The starting design was a 113-residue nanobody modelled against a RelE/ParE family toxin from a type II toxin-antitoxin system of Oribacterium parvum.

Target sequence: MTSNYQYNFTKKVETDLDEILSYISIELSNPDAAASFLKDLQAVLASICSVPKIGRIVDNEFLPNREIRKSLVGNYVLYYLPDIKEKRIYVLRILYGRRNLDELVREINHF

Starting design: EVQLVESGGGVVQPGGSLRLSCVASRIDFSDFLTAWYRQTPGNQRDWLATITYLAKTNYADSVKGRFTVSRDNAKNTVYLQMNSLRPEDTALYYCRDLANDYWGQGTLVTVSS

Predicted starting complex, target first:
Amino acid sequence: MTSNYQYNFTKKVETDLDEILSYISIELSNPDAAASFLKDLQAVLASICSVPKIGRIVDNEFLPNREIRKSLVGNYVLYYLPDIKEKRIYVLRILYGRRNLDELVREINHF
Amino acid sequence: EVQLVESGGGVVQPGGSLRLSCVASRIDFSDFLTAWYRQTPGNQRDWLATITYLAKTNYADSVKGRFTVSRDNAKNTVYLQMNSLRPEDTALYYCRDLANDYWGQGTLVTVSS
């Protein structure tokens, strides 16, 4: 019965996705790779919705919320927060590697 | 299930214009990446253009400057505006949902004098 979760995208994540897809399909001229990224993202989200704690906890001393988790989608990191009470997965960001962790910290603290 | 429906094809004279539409049923990620292709008899489908949900676009060199892809997210519709049409543009035109790898049925465009 752990598979009842549904995920939510923030506006920031919609922008993250559009930038990723634009980069792969347009700048790299590889729409098939962009489609593959989307399929991988769907599979990762399905796994998270089935087992909300499957992603590793983000271990950062500047984060006030210690429940934030991460999972890999290719070369990108999906950051999310499970809400056990509402049975929802809040997708916070999708970022290339770990280069934007400071920005994530600011976004989460404001979230 | 996922359904893509192209429309707007028809017969037009060289130099003319047509606007094709692709209406999609909304499912997971179906709106995020859409592409247009065309196919002539006996040939593979040729990629023409791609559009993201926030309307960032890319075009094949063969149609740059003549074709414009756009979208109306409120209507779940992607458009292909084709200007300065040539007989070589005669083909069956398809839209494709790249997230689910689904194709529409195609709409025929014929450019003849």

Residues are numbered sequentially along each chain, without an antibody numbering scheme. All structures and binding outcomes here are computational predictions, and none was measured.

The nanobody sat against a largely helical face of the toxin. In CDR1, F29 nestled among target F9, L38, L41, Q42 and L45, F32 covered target L17 and L21, and L33 met target S25, A34 and L38. CDR2 surrounded target D18 with hydrogen bonds from T52 and the backbone of Y53 and L54, plus a salt bridge from K56. In CDR3, R96 paired with target D32, while L98 and A99 rested on target A35 and L38.

## Design 1: L54Q and L98F

With L54Q in CDR2 and L98F in CDR3, the design ranked worse than the start. Binder L54 had lain against target D18, and L98 against A35. The variant could not be placed reliably, so its contacts are unknown. A bulky ring may fit poorly against the helix at A35, but either replacement could have been responsible.

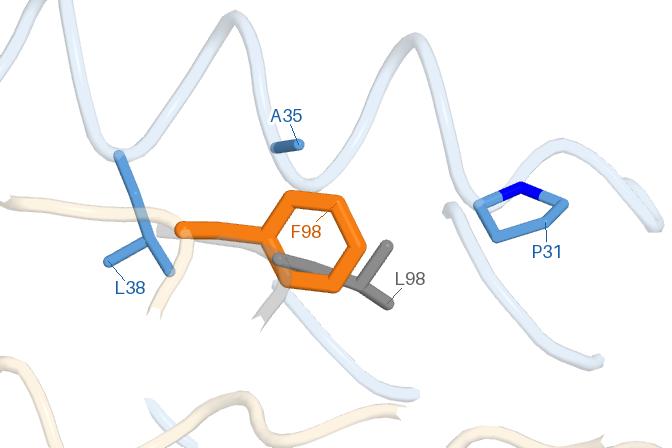
L98F near target P31, A35 and L38, with the old side chain gray, the new one orange and target residues blue. Throughout, dashed lines are the polar contacts of just the one model drawn; the text follows the consensus of the predictions, so the two can differ.

## Design 2: L33Q and L54I

Predicted affinity was much lower with L33Q and L54I, and the start remained the current lead. No dependable pose emerged. Glutamine may have been too polar for the space among target S25, A34 and L38, while isoleucine's branching may have disturbed the backbone that bonded to target D18.

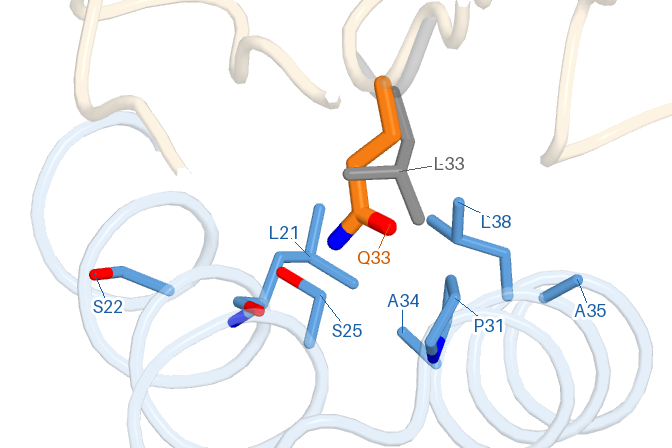
L33Q, with the variant laid onto the earlier pose, near target L21, S25, A34 and L38.

## Design 3: D28Y and Y53D

D28Y and Y53D together were computed to be strongly unfavorable and were dropped. Binder D28 had only grazed target Y7 and Q42, whereas the Y53 backbone had bonded to target D18. An aspartate so near that acid could be repelled, though with two edits and an uncertain pose this is only an inference.

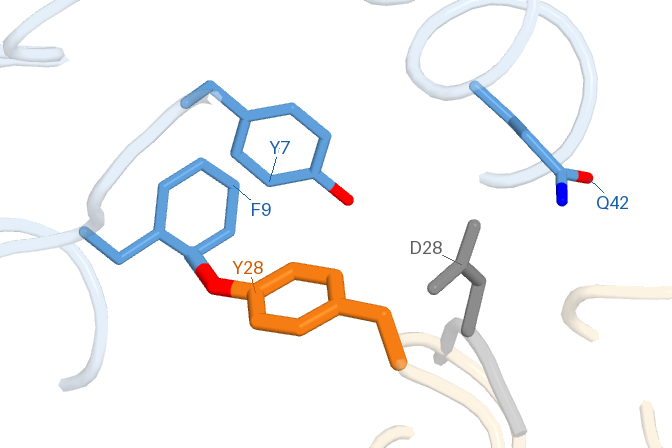
D28Y beside target Y7, F9 and Q42.

## Design 4: F29T and K56Y

The predicted effect of F29T with K56Y was negative, leaving the start in the lead. The new pose was unreliable, but the old contacts suggest possible costs. Threonine is too small to replace a phenyl ring among target F9, L38, L41 and L45, and tyrosine cannot form lysine's salt bridge with target D18.

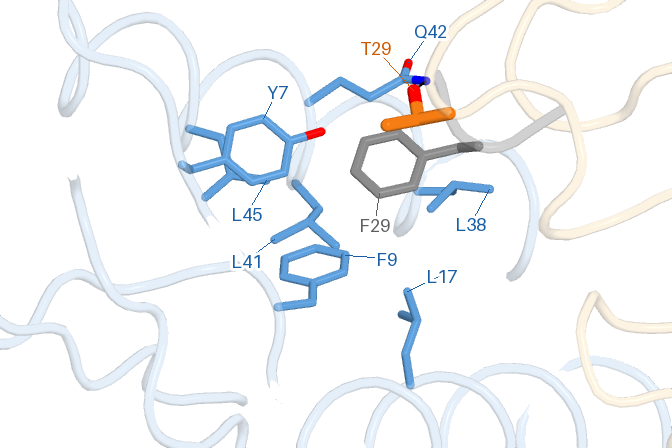
F29T among target F9, L38, L41, Q42 and L45.

## Design 5: A99G and D101Q

The modelled interface improved with A99G and D101Q, both in CDR3, and this became the current lead. Glycine kept only a light touch on target L38, where alanine had packed, and Q101 brushed target A35 and K39. These contacts do not explain the gain, although glycine may have let the loop settle more comfortably.

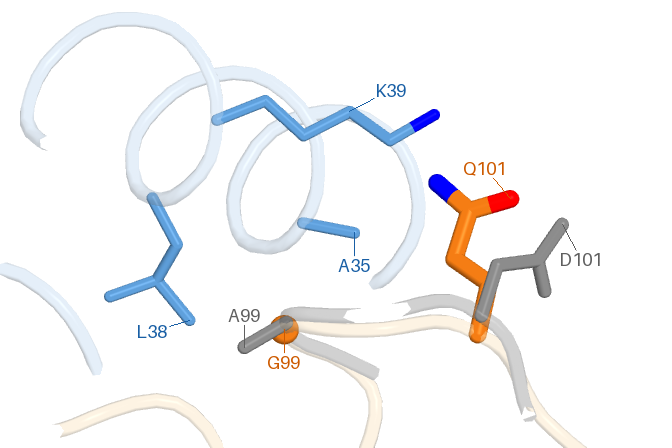
A99G and D101Q near target A35, L38 and K39.

## Design 6: D28T and L54F

Adding D28T and L54F gave a design that ranked worse, so neither was kept. Binder T28 now rested against target Y7, and F54 reached target T15 while preserving its contacts with D18. The added contact did not translate into a better prediction.

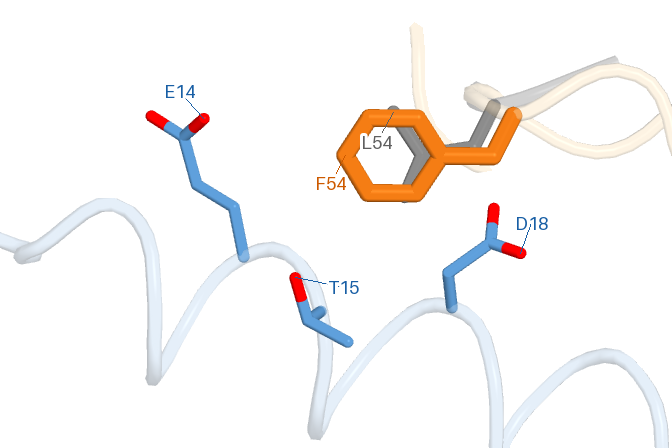
L54F beside target E14, T15 and D18.

## Design 7: N58G and N100Y

N58G with N100Y left predicted affinity about the same, and the lead stood. Removing the side chain at binder position 58 loosened its contact with target I26. Y100 skimmed target Q42, where asparagine had made no lasting contact, and framework W47 came to rest on target P31. The edits were either both neutral or offset each other.

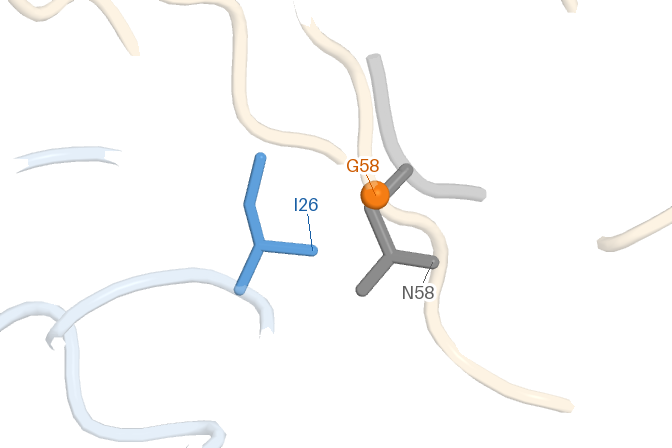
N58G next to target I26.

## Design 8: L54F and N100Y

The combination of L54F and N100Y was computed to be unfavorable and was set aside. Again, binder F54 spread across target T15 and D18, and Y100 just reached Q42. Both designs containing F54 had now fallen behind, suggesting that a large aromatic suited this polar stretch of helix less well than leucine.

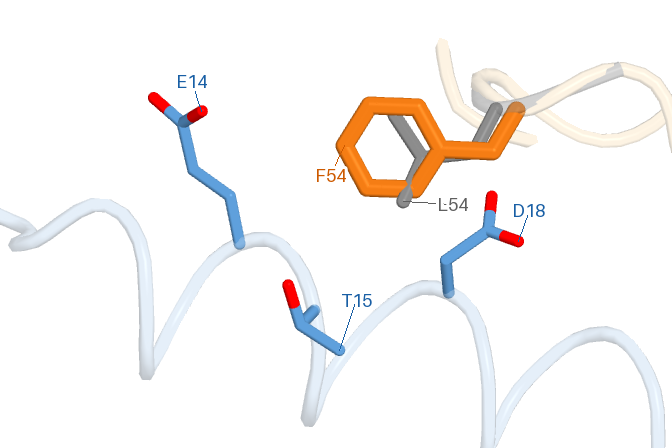
L54F against target E14, T15 and D18.

## Design 9: N58G

On its own, N58G ranked better and became the current lead, joining A99G and D101Q. The binder's contact with target I26 at this position became slight, so the benefit may have come from clearing a polar amide away from a hydrophobic side chain. The result also implied that N100Y had masked this gain in design 7.

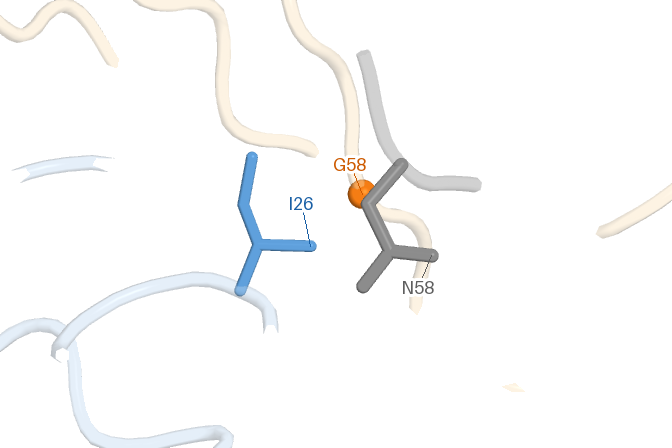
N58G beside target I26.

## Design 10: D31K and Q101D

Predicted affinity was higher with D31K and Q101D, the latter restoring the original aspartate, and both were carried forward. Binder D31 had lacked a steady partner, but K31 formed a salt bridge with target E14. D101 lightly touched target A35, whereas Q101 had held no stable contact in the preceding lead.

Elsewhere, binder F32 gained target F9, T50 gained I26, and R96 regained its salt bridge with D32, while F29 lost Y7, L17 and L45. Reversing the charge near target E14 is a plausible source of the improvement, though the two edits were not separated.

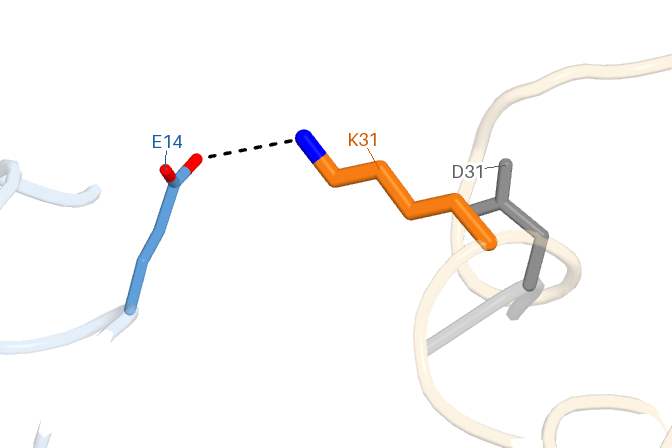
D31K facing target E14.

## Design 11: N100Y

The modelled interface deteriorated with N100Y alone, and the lead was retained. Binder N100 had brushed target Q42 in the current lead, while tyrosine found no consistent partner. Its bulk apparently offered nothing here, in keeping with design 7.

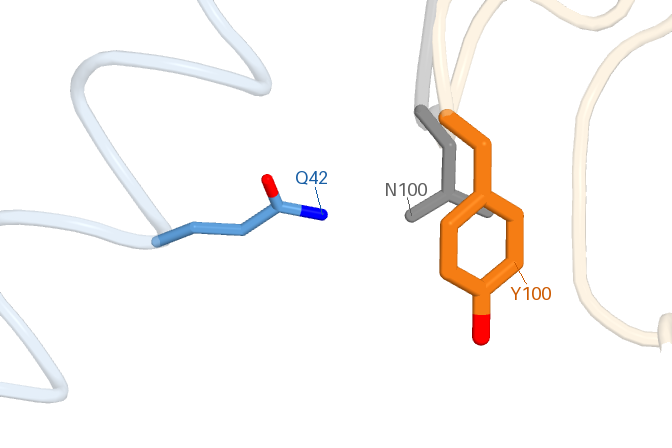
N100Y near target Q42.

## Design 12: F32L and G99K

F32L with G99K ranked far worse and was discarded. Binder L32 lost the ring's contacts with target F9 and L17. K99 leaned on target L38, but the backbone hydrogen bond that G99 had made to Q42 in the lead disappeared. Binder F29 also lost F9, L38 and L41, while W47 picked up target S29, suggesting a shift away from the hydrophobic patch.

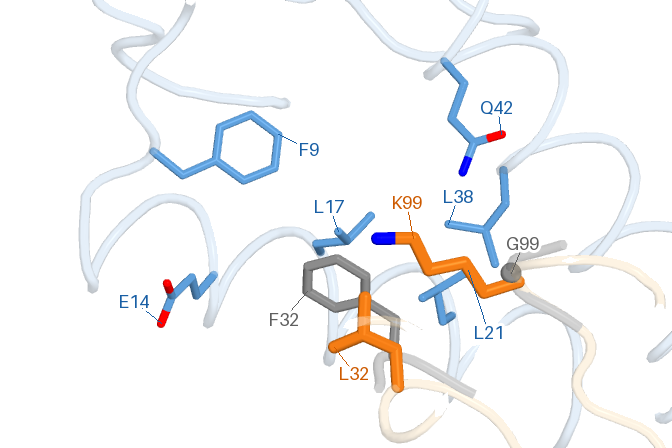
F32L and G99K with target F9, L17, L38 and Q42.

## Design 13: F29M and Y53K

For F29M and Y53K the predicted effect was negative, so the lead was unchanged. Binder M29 held none of phenylalanine's contacts, and F32 left target F9 and L17. K53 kept the backbone bond to target D18 and paired with E14, but K31 lost its own bridge to that residue. The salt bridge had merely changed hands, and new framework contacts, Y37 with target P31 and W47 with S29, evidently did not compensate.

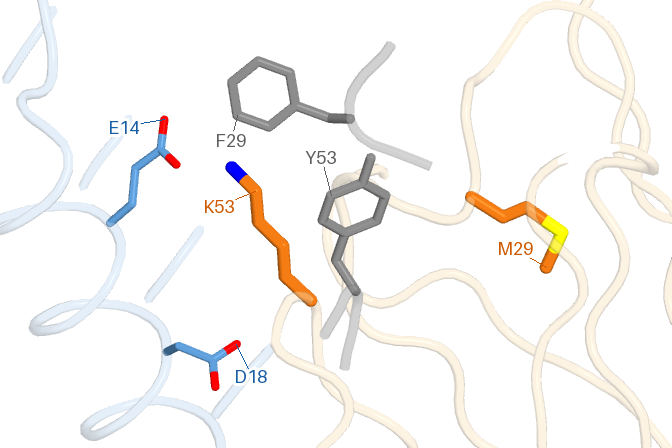
F29M and Y53K near target E14 and D18, with the old binder laid onto the new pose.

## Design 14: F29R and F32Y

Predicted affinity fell with F29R and F32Y, and neither was adopted. Binder R29 only skirted target Q42, as might be expected of a charge offered a hydrophobic site. Y32 kept target L17 but exchanged F9 for L38, and the G99 backbone bond to Q42 was lost.

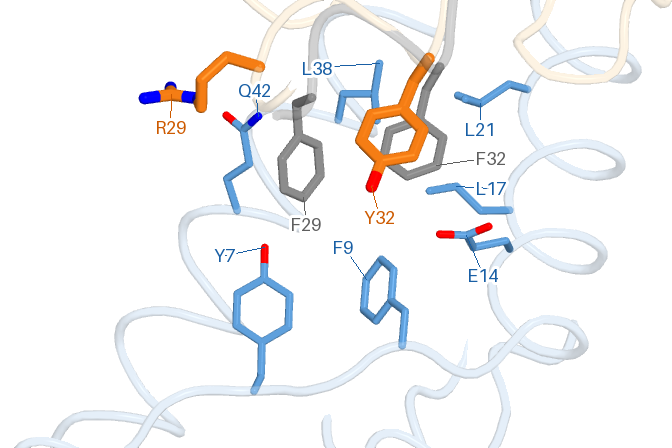
F32Y and F29R near target F9, L17, L38 and Q42.

## Design 15: G58D

G58D was computed to be unfavorable, so glycine stayed. Aspartate pressed against target I26 and binder T50 lost its contact there. Both asparagine and aspartate had now trailed glycine, supporting the inference that a polar side chain at this position is a poor neighbor for isoleucine.

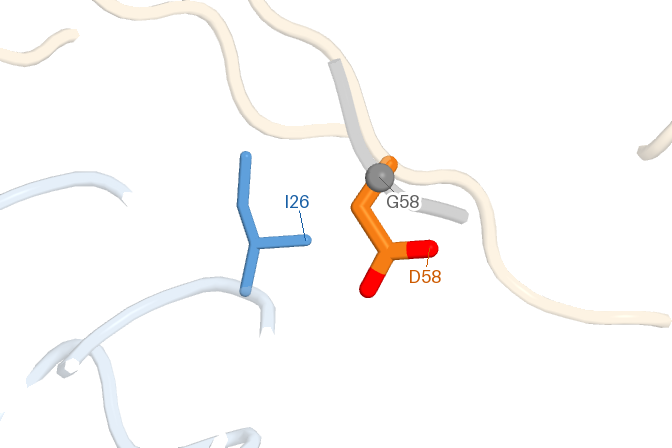
G58D against target I26.

## Design 16: D28T

D28T made no appreciable difference to the ranking and was not retained. Threonine added just a glancing contact with target Y7, where aspartate had none that persisted. This made L54F the likelier liability in design 6, although the lead had changed since then.

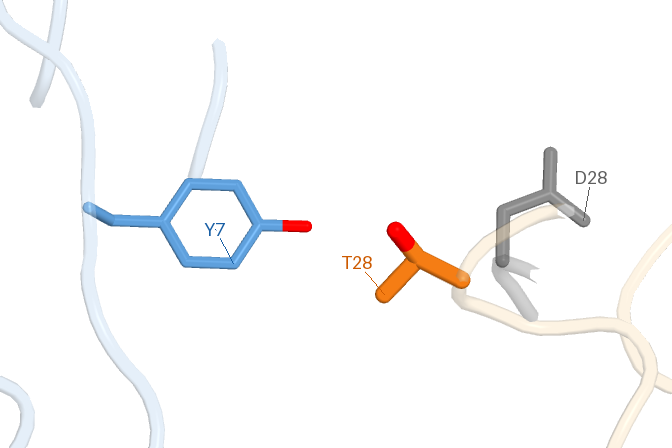
D28T near target Y7.

## Design 17: K31R

With K31R the predicted effect was neutral, and the lead kept its lysine. Arginine preserved the salt bridge with target E14, suggesting that positive charge mattered more than the shape of the side chain.

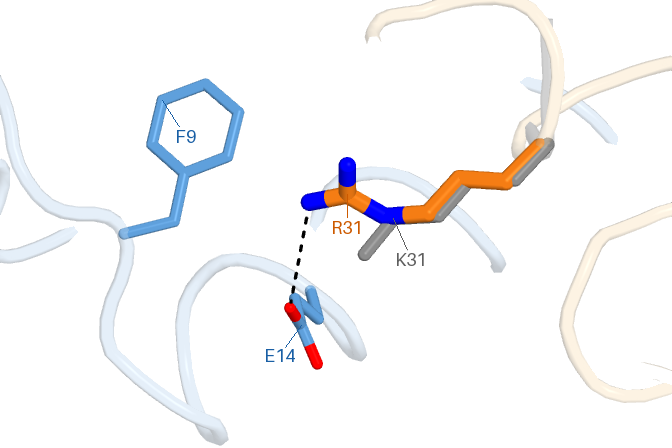
K31R near target F9 and E14.

## Design 18: F29L and G99K

The modelled interface deteriorated sharply with F29L and G99K, which were rejected. Binder L29 made no sustained contact, K31 lost target E14, and F32 lost F9 and L17. As in design 12, K99 lay on target L38 without the bond to Q42, and W47 met target S29. That repetition casts suspicion on G99K, but each time a phenylalanine had also been replaced.

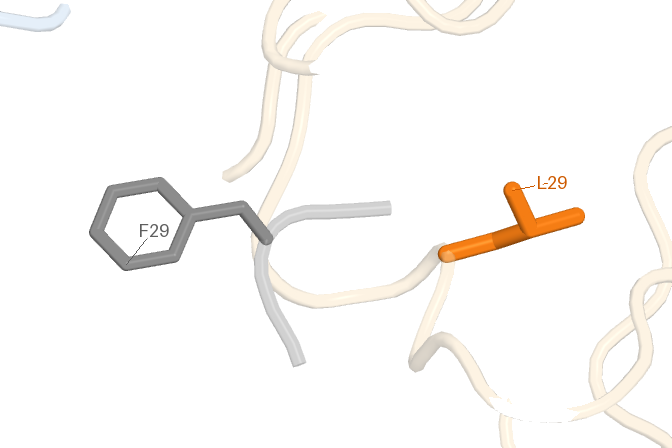
F29L, with the old binder laid onto the new pose and no target residue close enough to be drawn.

## The resulting nanobody

Design 10 was the best overall. It differed from the start by D31K, N58G and A99G, ranked far better, and had a confidently predicted interface.

Final design: EVQLVESGGGVVQPGGSLRLSCVASRIDFSKFLTAWYRQTPGNQRDWLATITYLAKTGYADSVKGRFTVSRDNAKNTVYLQMNSLRPEDTALYYCRDLGNDYWGQGTLVTVSS

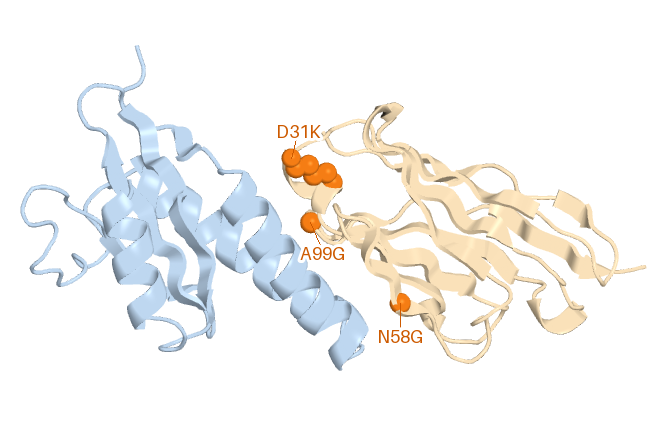
The final complex, with the target pale blue, the binder pale orange and side chains that differ from the start as orange spheres.

## What the predictions favor

The predictions favored phenylalanine at binder positions 29 and 32, covering target F9, L17, L38 and L41, with L33 alongside on L21, S25 and L38. Every design that replaced one of these ranked worse, though always with a second edit present.

Around that hydrophobic center, the target's acids were matched by positive charges: lysine or arginine at binder position 31 for E14, K56 for D18, and R96 for D32. Target D18 also took hydrogen bonds from binder T52 and the backbone at 53 and 54, while binder L98 covered target P31 and A35.

Glycine was preferred at binder position 58, leaving target I26 to T50, and the best design also had glycine at 99, whose backbone bonded to target Q42. The predictions argued against aspartate at 58 and tyrosine at 100 and, less directly, against phenylalanine at 54 and lysine at 99.